Mutations in a minibinder against an S-layer homology domain-containing protein

The target is an S-layer homology domain-containing protein from Tissierellia.

Target sequence: MVTSEDAPKLIIEDHYAYMFGYPNLTFRSDNNMTRAEATAMFARIMEQKPIIGKQYPSDFKDVKDGDWYYDAIGFMKDMGVISGYPDGTFKPDAPITRGEFAMMASKFAKLSPFSSNSFSDLQENHWAFGVINSAVSKGWVNGYPDGTFKADREITRAEVVTIVNRMLNRKADEGFVLENQHLLVQFKDINKSQWAYLNIMEATHGHDYSRKTNGIDEIWHRLNGKDFPFAVVGYFEK

Starting binder sequence: MSEAQKYMRKIIRQMLVQAKEYLLKNYGIDIDVNEVDLNDILDVSDIDEEISEDEFRYKVAVKLKEFVDDILSQ

Structure prediction before any mutation:
Amino acid sequence: MVTSEDAPKLIIEDHYAYMFGYPNLTFRSDNNMTRAEATAMFARIMEQKPIIGKQYPSDFKDVKDGDWYYDAIGFMKDMGVISGYPDGTFKPDAPITRGEFAMMASKFAKLSPFSSNSFSDLQENHWAFGVINSAVSKGWVNGYPDGTFKADREITRAEVVTIVNRMLNRKADEGFVLENQHLLVQFKDINKSQWAYLNIMEATHGHDYSRKTNGIDEIWHRLNGKDFPFAVVGYFEK
Amino acid sequence: MSEAQKYMRKIIRQMLVQAKEYLLKNYGIDIDVNEVDLNDILDVSDIDEEISEDEFRYKVAVKLKEFVDDILSQ
């Protein structure tokens, strides 16, 4: 299932902006993310891109031609990243849960289904048991201090960027960010004391970088203004 | 112009640069982004500032496809 050698691949080397704020200059870090929004975000960071001019119908009852997410959902279904519910719906406007996000993330890795369980609230018969424990073992997601995962909890935008940055091996250069705040998008609802601040800056700002010798920490050389186009509707490669 | 409108126009310009790169790479056509009136792509004066950025970028992409198609039909 999640162990296919043909799994879609993430763009690791180019650090484009992949998460955006709102036109009113907010990021809304504590808002829930919808299933459609998560789908579109992963489509932006995939190496595999939709073919310009090709149609990607999903056949979900609640995903209609003309909806902003229509092509992204169809493409990502075709890539095997998403699937619908037994009743033929996708529920694009529903908040995505932590378990569902972990399942979607699992499609980008060759994860072992035989992970040990780290969580008191996750049973072996849970539909996402293997993928949740595998994602934790890869260091992508964390549980809570009380030993729970809370698979049914709705995920926040701050949690999403934190997880995705770990998946992409992206870690903001704190010194650059703090020294160059005047160059950053001034989100009205985000400040540097917020726990997710650096992860938000990493996700929202394209940058040229190199790695320190530990292979983890980044040295940011400049902001480059690059972002990924909306994956399916944006007909243009970068 | 409001801060939101300035931000939306920045997004339009960034996506127009992507359209320029696409036209140059695939057709050898080099447009001057600075000579394009961004209102001809999408006039942001009527856009609800509460729109999600995903939906806003979709609206721009639709207009940019029309822009590219018009150029290619010449």
């Amino acid at each position: 299932m999640v162990t296919s050698e043909d799994a879609p691949k993430l763009i690791i080397e180019d650090h484009y902006a992949y998460m955006f704020g709102y036109p009113n200059l907010t990021f809304r870090s504590d808002n829930n993310m919808t299933r459609a929004e998560a789908t579109a975000m992963f489509a932006r960071i995939m190496e595999q891109k939709p073919i310009i001019g090709k149609q990607y119908p999903s056949d979900f009852k609640d995903v209609k031609d003309g909806d902003w997410y229509y092509d992204a959902i169809g493409f990502m279904k075709d890539m095997g990243v998403i699937s619908g519910y037994p009743d033929g719906t996708f529920k694009p406007d529903a908040p995505i849960t932590r378990g569902e996000f972990a399942m979607m993330a699992s499609k980008f890795a060759k994860l072992s289904p035989f992970s040990s369980n780290s969580f008191s609230d996750l049973q072996e018969n849970h539909w996402a048991f293997g993928v949740i424990n595998s994602a934790v073992s890869k260091g992508w997601v964390n549980g809570y201090p009380d030993g729970t995962f809370k698979a049914d909890r709705e995920i926040t935008r701050a949690e999403v960027v934190t997880i995705v940055n770990r998946m992409l091996n992206r870690k903001a250069d704190e010194g650059f960010v703090l020294e160059n705040q005047h160059l950053l998008v001034q989100f009205k609802d985000i400040n540097k004391s917020q726990w997710a601040y650096l992860n938000i800056m990493e996700a929202t700002h394209g940058h040229d970088y190199s790695r320190k010798t530990n292979g983890i920490d980044e040295i940011w050389h400049r902001l480059n203004g690059k972002d990924f186009p909306f994956a399916v509707v944006g007909y243009f490669e970068k | 112009m409001s801060e939101a409108q300035k931000y939306m126009r920045k997004i339009i310009r960034q996506m127009l640069v992507q359209a320029k790169e696409y036209l140059l790479k695939n057709y050898g056509i080099d447009i001057d982004v600075n000579e394009v009136d961004l209102n001809d792509i999408l006039d942001v004066s009527d856009i609800d500032e509460e729109i999600s950025e995903d939906e806003f970028r979709y609206k721009v992409a639709v207009k940019l496809k029309e822009f590219v198609d018009d150029i290619l039909s010449q």

All structures and binding outcomes described here are computed predictions, and none has been measured in an experiment.

1. The first round mutates binder glutamate 50 to lysine and arginine 57 to tryptophan, and the result ranks lower than the starting design. Originally, Glu50 in the binder's loop forms a salt bridge with target Arg28 and a hydrogen bond with target Asn24. Arg57, in helix 2, pairs with target Asp227 and rests against target Phe20. The mutant cannot be placed reliably on the target, so the loss of both charge pairs is only a plausible cause.

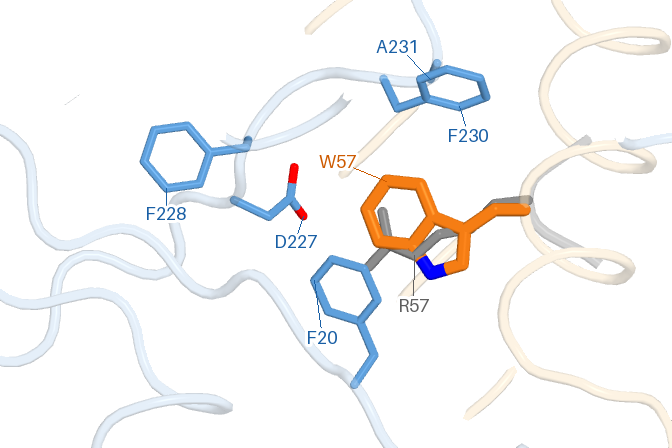
Arginine 57 to tryptophan, with the old side chain gray, the new one orange and target residues, including Phe20 and Asp227, blue. In every panel, a dashed line is a polar contact in that particular model; a bond that most other predictions lack is treated as absent in the text.

2. Mutating tyrosine 7 to arginine and glutamine 14 to asparagine, both in helix 1, is predicted to be helpful, and both mutations are kept. Tyr7 lies against target Pro23 and Leu25, whereas Arg7 here touches only Pro23. Asn14 gives up the faint contacts of Gln14 with target Gly225 and Asp227, and binder Lys65 leaves target Tyr235. These contacts do not explain the improvement.

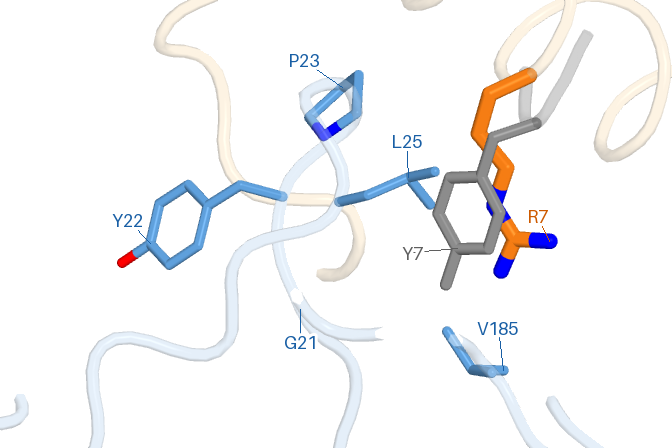
Tyrosine 7 to arginine, near target Tyr22, Pro23 and Leu25.

3. With arginine 57 changed to proline, the binder ranks lower than the best design so far. Pro57 meets target Phe230 but loses the salt bridge to Asp227 and the packing against Phe20. Proline also lacks the backbone hydrogen that a helix uses for bonding, which may unsettle helix 2. New hydrogen bonds from binder Arg7 and Glu53 to the target backbone apparently fail to compensate.

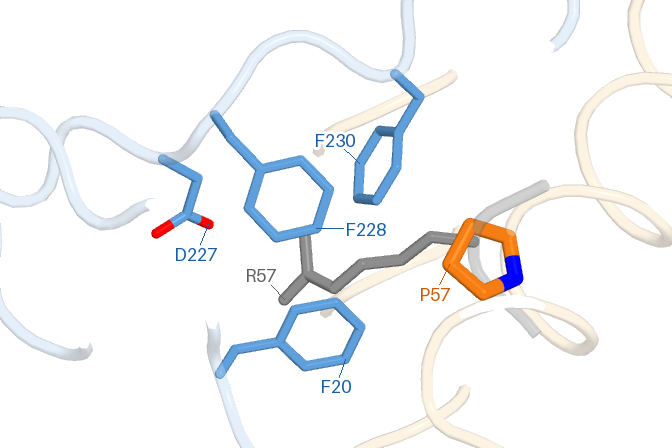
Arginine 57 to proline, with target Phe20, Asp227 and Phe230.

4. The mutation of glutamate 55 to valine, in helix 2, ranks higher and is carried forward. Val55 retains the contact with target Trp68 and adds one with target Glu37. Elsewhere, binder Asp54, Tyr58 and Lys59 gain contacts with target Met19, Arg44 and Trp68, respectively. A compact nonpolar side chain probably suits the tryptophan ring, and removing a negative charge near Glu37 may let the helix settle closer.

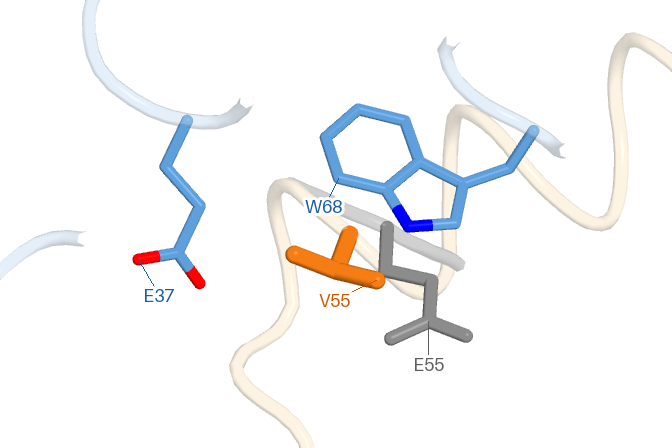
Glutamate 55 to valine, beside target Glu37 and Trp68.

5. Changing glutamate 21 to alanine and tyrosine 58 to glutamate is predicted to be very harmful. Position 21, in helix 1, has no stable target contact in either form. Tyr58, in helix 2, hydrogen-bonds to the backbone of target Ala40 and nestles among Ala40, Arg44, Trp68, Phe230 and Val232. Glu58 forms a salt bridge with Arg44 and still touches Trp68 and Phe230, but loses the rest. A charge pair seems a poor substitute for an aromatic ring in this largely nonpolar pocket.

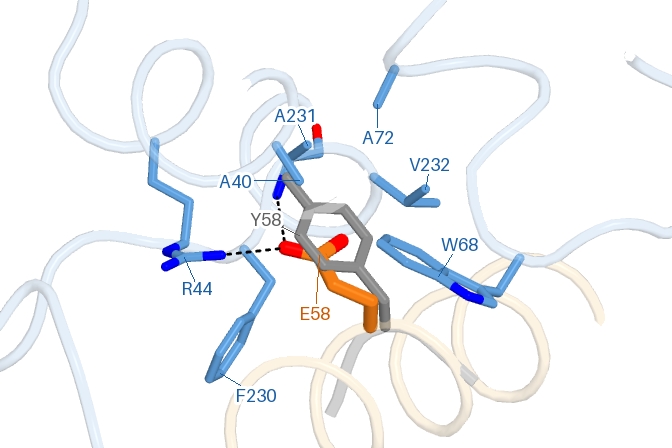
Tyrosine 58 to glutamate, among target Ala40, Arg44, Trp68, Phe230 and Val232.

6. This round combines glutamate 50 to lysine with lysine 65 to methionine, and it ranks far lower. Lys50 loses the salt bridge and only grazes target Tyr22 and Arg28. In helix 2, Met65 exchanges marginal contacts with target Val232 and Val233 for packing against Phe230, while binder Tyr58 loses target Arg44. A positive charge facing Arg28 is a likely cost, although the two mutations are not separated.

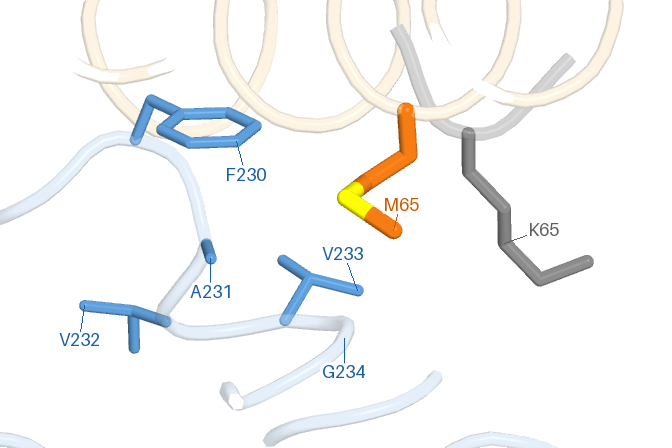
Lysine 65 to methionine, with target Phe230, Val232 and Val233.

7. On its own, alanine 61 to methionine is predicted to be strongly harmful. Ala61, in helix 2, lightly brushes target Phe230, Val232 and Val233, whereas Met61 lies against target Phe230, Tyr235 and Phe236. The added packing does not account for the decline. One possibility is that a small side chain is needed for the helix to sit comfortably on this surface.

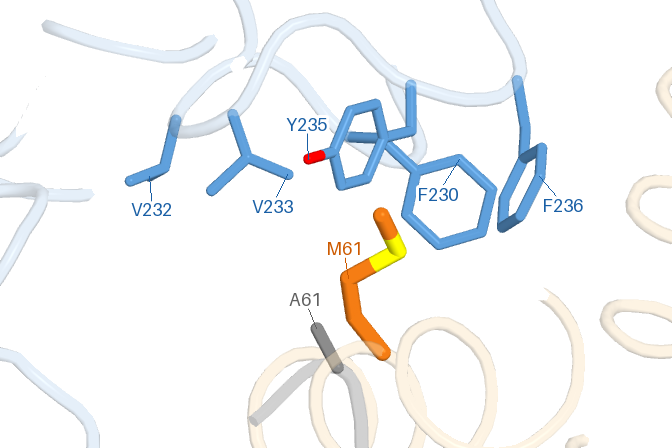
Alanine 61 to methionine, near target Phe230, Val232, Val233, Tyr235 and Phe236.

8. The loop mutation serine 52 to proline ranks lower than the best design so far. Both residues rest against target Tyr22. Binder Ile51 gains a contact with target Pro23, and packing against target Arg44 passes from binder Tyr58 to Asp54. The rigid proline may alter how the loop leads into helix 2, though the contacts give no clear cause.

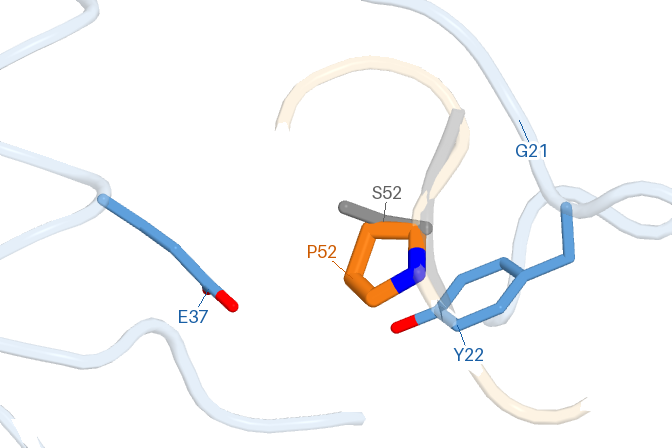
Serine 52 to proline, with target Gly21, Tyr22 and Glu37.

9. Together, arginine 7 to tyrosine and glutamate 50 to asparagine rank far lower. In this comparison, Arg7 and Tyr7 both touch target Pro23 and Leu25. Asn50 replaces the salt bridge to target Arg28 with a hydrogen bond, binder Glu53 loses its packing along target Gly21, Tyr22 and Pro23, and binder Lys25 approaches the like charge of target Lys238. A neutral residue may anchor the loop less well, but the reversal at position 7 could also contribute.

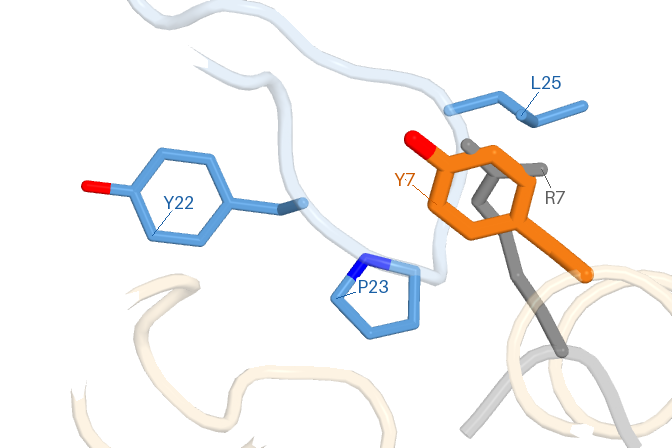
Arginine 7 to tyrosine, beside target Tyr22, Pro23 and Leu25.

10. Mutating alanine 4 to valine and valine 68 to tyrosine is predicted to be harmless, with the rank about unchanged, and neither mutation is kept. In helix 1, Val4 preserves the contact with target Pro23 and adds Asn24. In helix 2, Tyr68 reaches target Tyr235, where Val68 has no lasting contact. Extra packing near the binder's ends appears to bring little net benefit.

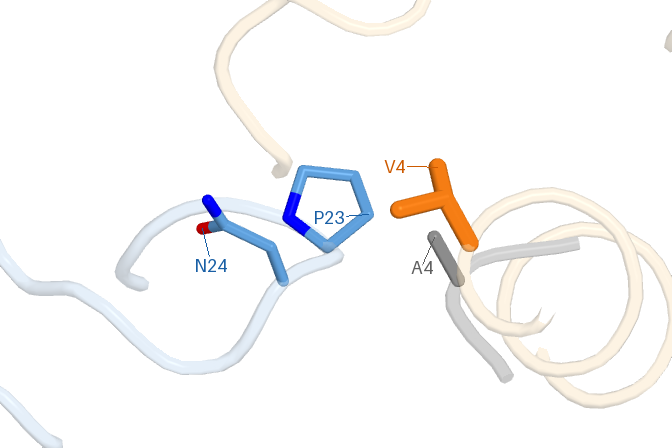
Alanine 4 to valine, with target Pro23 and Asn24.

11. The pairing of valine 55 to phenylalanine with lysine 65 to tyrosine is predicted to be very harmful. Phe55 keeps target Trp68 but loses Glu37, and Tyr65 meets target Ile52 and Phe236 instead of skimming Val232 and Val233. The binder shifts on the target, and its Asp54 and Lys59 lose target Met19 and Trp68, respectively. Either bulky ring could be displacing helix 2, at a cost that a new hydrogen bond from binder Gln18 to target Asp227 does not appear to repay.

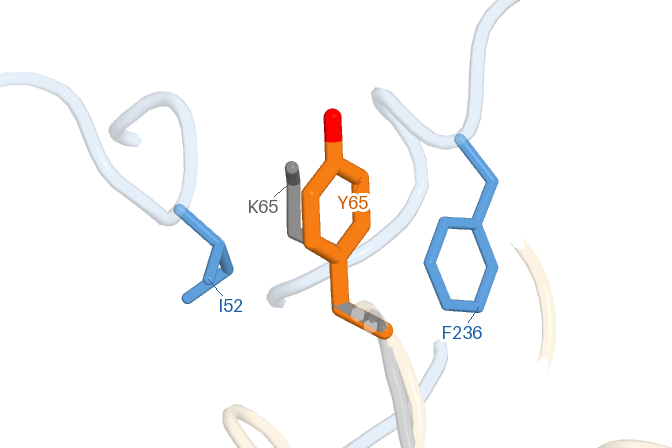
Lysine 65 to tyrosine, near target Ile52 and Phe236, with the old binder laid onto the new pose.

12. A design carrying glutamate 53 to phenylalanine and valine 55 to phenylalanine ranks far lower. Phe53, at the start of helix 2, keeps the backbone hydrogen bond to target Gly21 and the packing along Gly21, Tyr22 and Pro23. Phe55 still touches target Glu37 and Trp68. Binder Lys59 loses target Trp68, and binder Arg7 trades packing against target Pro23 for a hydrogen bond to its backbone. These modest changes leave the large drop mostly unexplained.

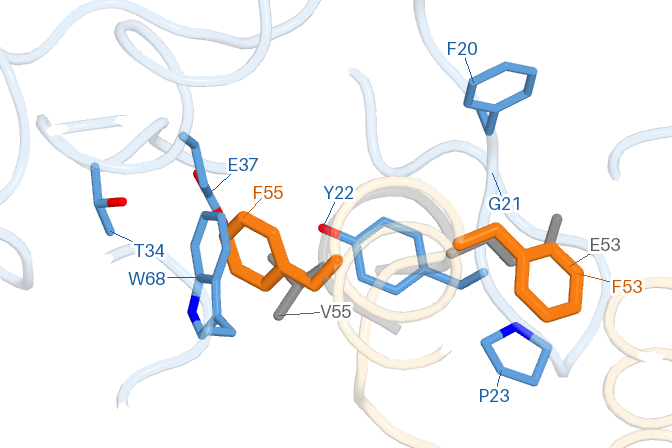
Glutamate 53 to phenylalanine and valine 55 to phenylalanine, with target Gly21, Tyr22, Pro23, Glu37 and Trp68.

13. Changing glutamate 50 to lysine and leucine 64 to phenylalanine is predicted to be strongly harmful. In helix 2, Phe64 reaches target Phe236, whereas Leu64 has no consistent partner. Lys50 again forfeits the salt bridge to target Arg28. Lysine here has now accompanied a decline alongside three different mutations, which points to the charge reversal without isolating it.

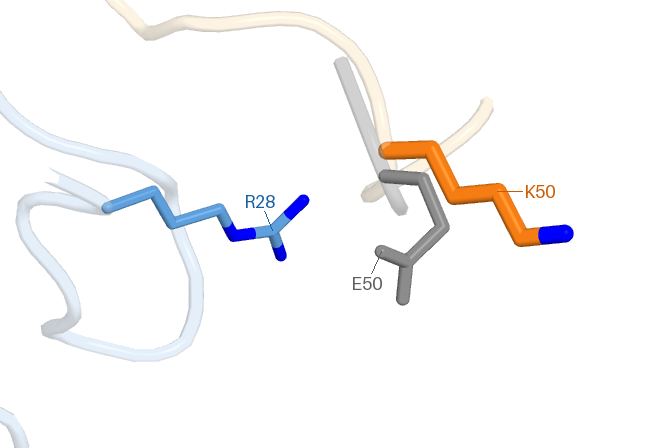
Glutamate 50 to lysine, beside target Arg28.

14. The single mutation glutamate 53 to arginine ranks far lower. Arg53 retains the backbone hydrogen bond to target Gly21 and the same packing partners, while binder Arg7 again switches from packing against target Pro23 to bonding with its backbone. The contacts offer little explanation. Since phenylalanine at position 53 also accompanies a large drop, the site may favor glutamate's negative charge or smaller size.

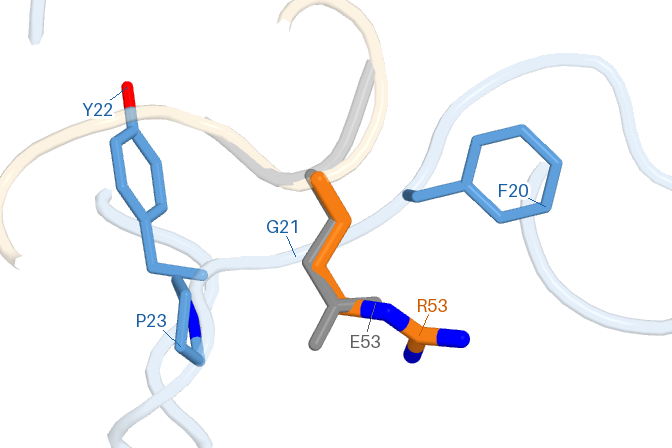
Glutamate 53 to arginine, along target Phe20, Gly21, Tyr22 and Pro23.

15. Mutating glutamate 50 to aspartate and leucine 64 to asparagine is predicted to be helpful, and both mutations are kept. Asp50 preserves the salt bridge to target Arg28 with a shorter side chain, and Asn64 gains a contact with target Phe236. Binder Tyr58 adds a hydrogen bond to the backbone of target Ala231. The gain may come from a less flexible charge pair, better seating of helix 2, or both.

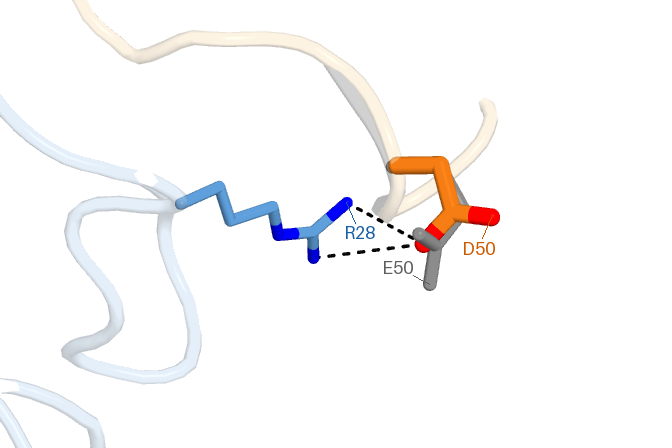
Glutamate 50 to aspartate, beside target Arg28.

The design from round 15 is the best overall and ranks far higher than the starting design, with a confidently predicted interface. It carries tyrosine 7 to arginine, glutamine 14 to asparagine, glutamate 50 to aspartate, glutamate 55 to valine and leucine 64 to asparagine.

Final binder sequence: MSEAQKRMRKIIRNMLVQAKEYLLKNYGIDIDVNEVDLNDILDVSDIDEDISEDVFRYKVAVKNKEFVDDILSQ

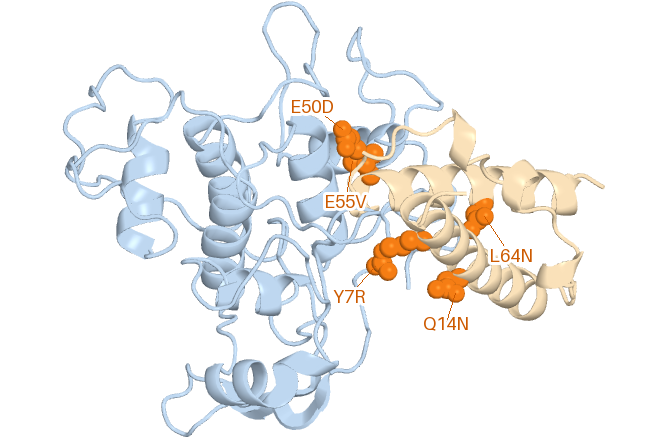
The whole final complex, with the target pale blue, the binder pale orange and the side chains that differ from the start shown as orange spheres.

Against this target, the predictions favor an interface carried by the binder's loop and helix 2, with positions 4, 7 and 8 of helix 1 resting on target Pro23. They favor an acidic residue at position 50, facing target Arg28, along with serine at 52 and glutamate at 53 beside target Tyr22. Position 55 suits a compact nonpolar residue such as valine against target Trp68 and Glu37. Position 58 suits tyrosine, which both fills the pocket around target Ala40, Trp68 and Phe230 and bonds to the target backbone. The favored design also keeps arginine at 57 against target Phe20 and Phe230, a small alanine at 61, and Asp54, which pairs with target Arg44 but is never varied. Binder Arg7, Asn14, Asp50 and Asn64 are supported only as parts of paired mutations.

The predictions disfavor proline at binder positions 52 and 57, arginine at 53 and methionine at 61. On the less direct evidence of paired mutations, they also disfavor losing the negative charge at 50, glutamate at 58, phenylalanine at 53 or 55, and methionine or tyrosine at 65. Adding contacts with the target's aromatic residues does not by itself ensure better predicted binding.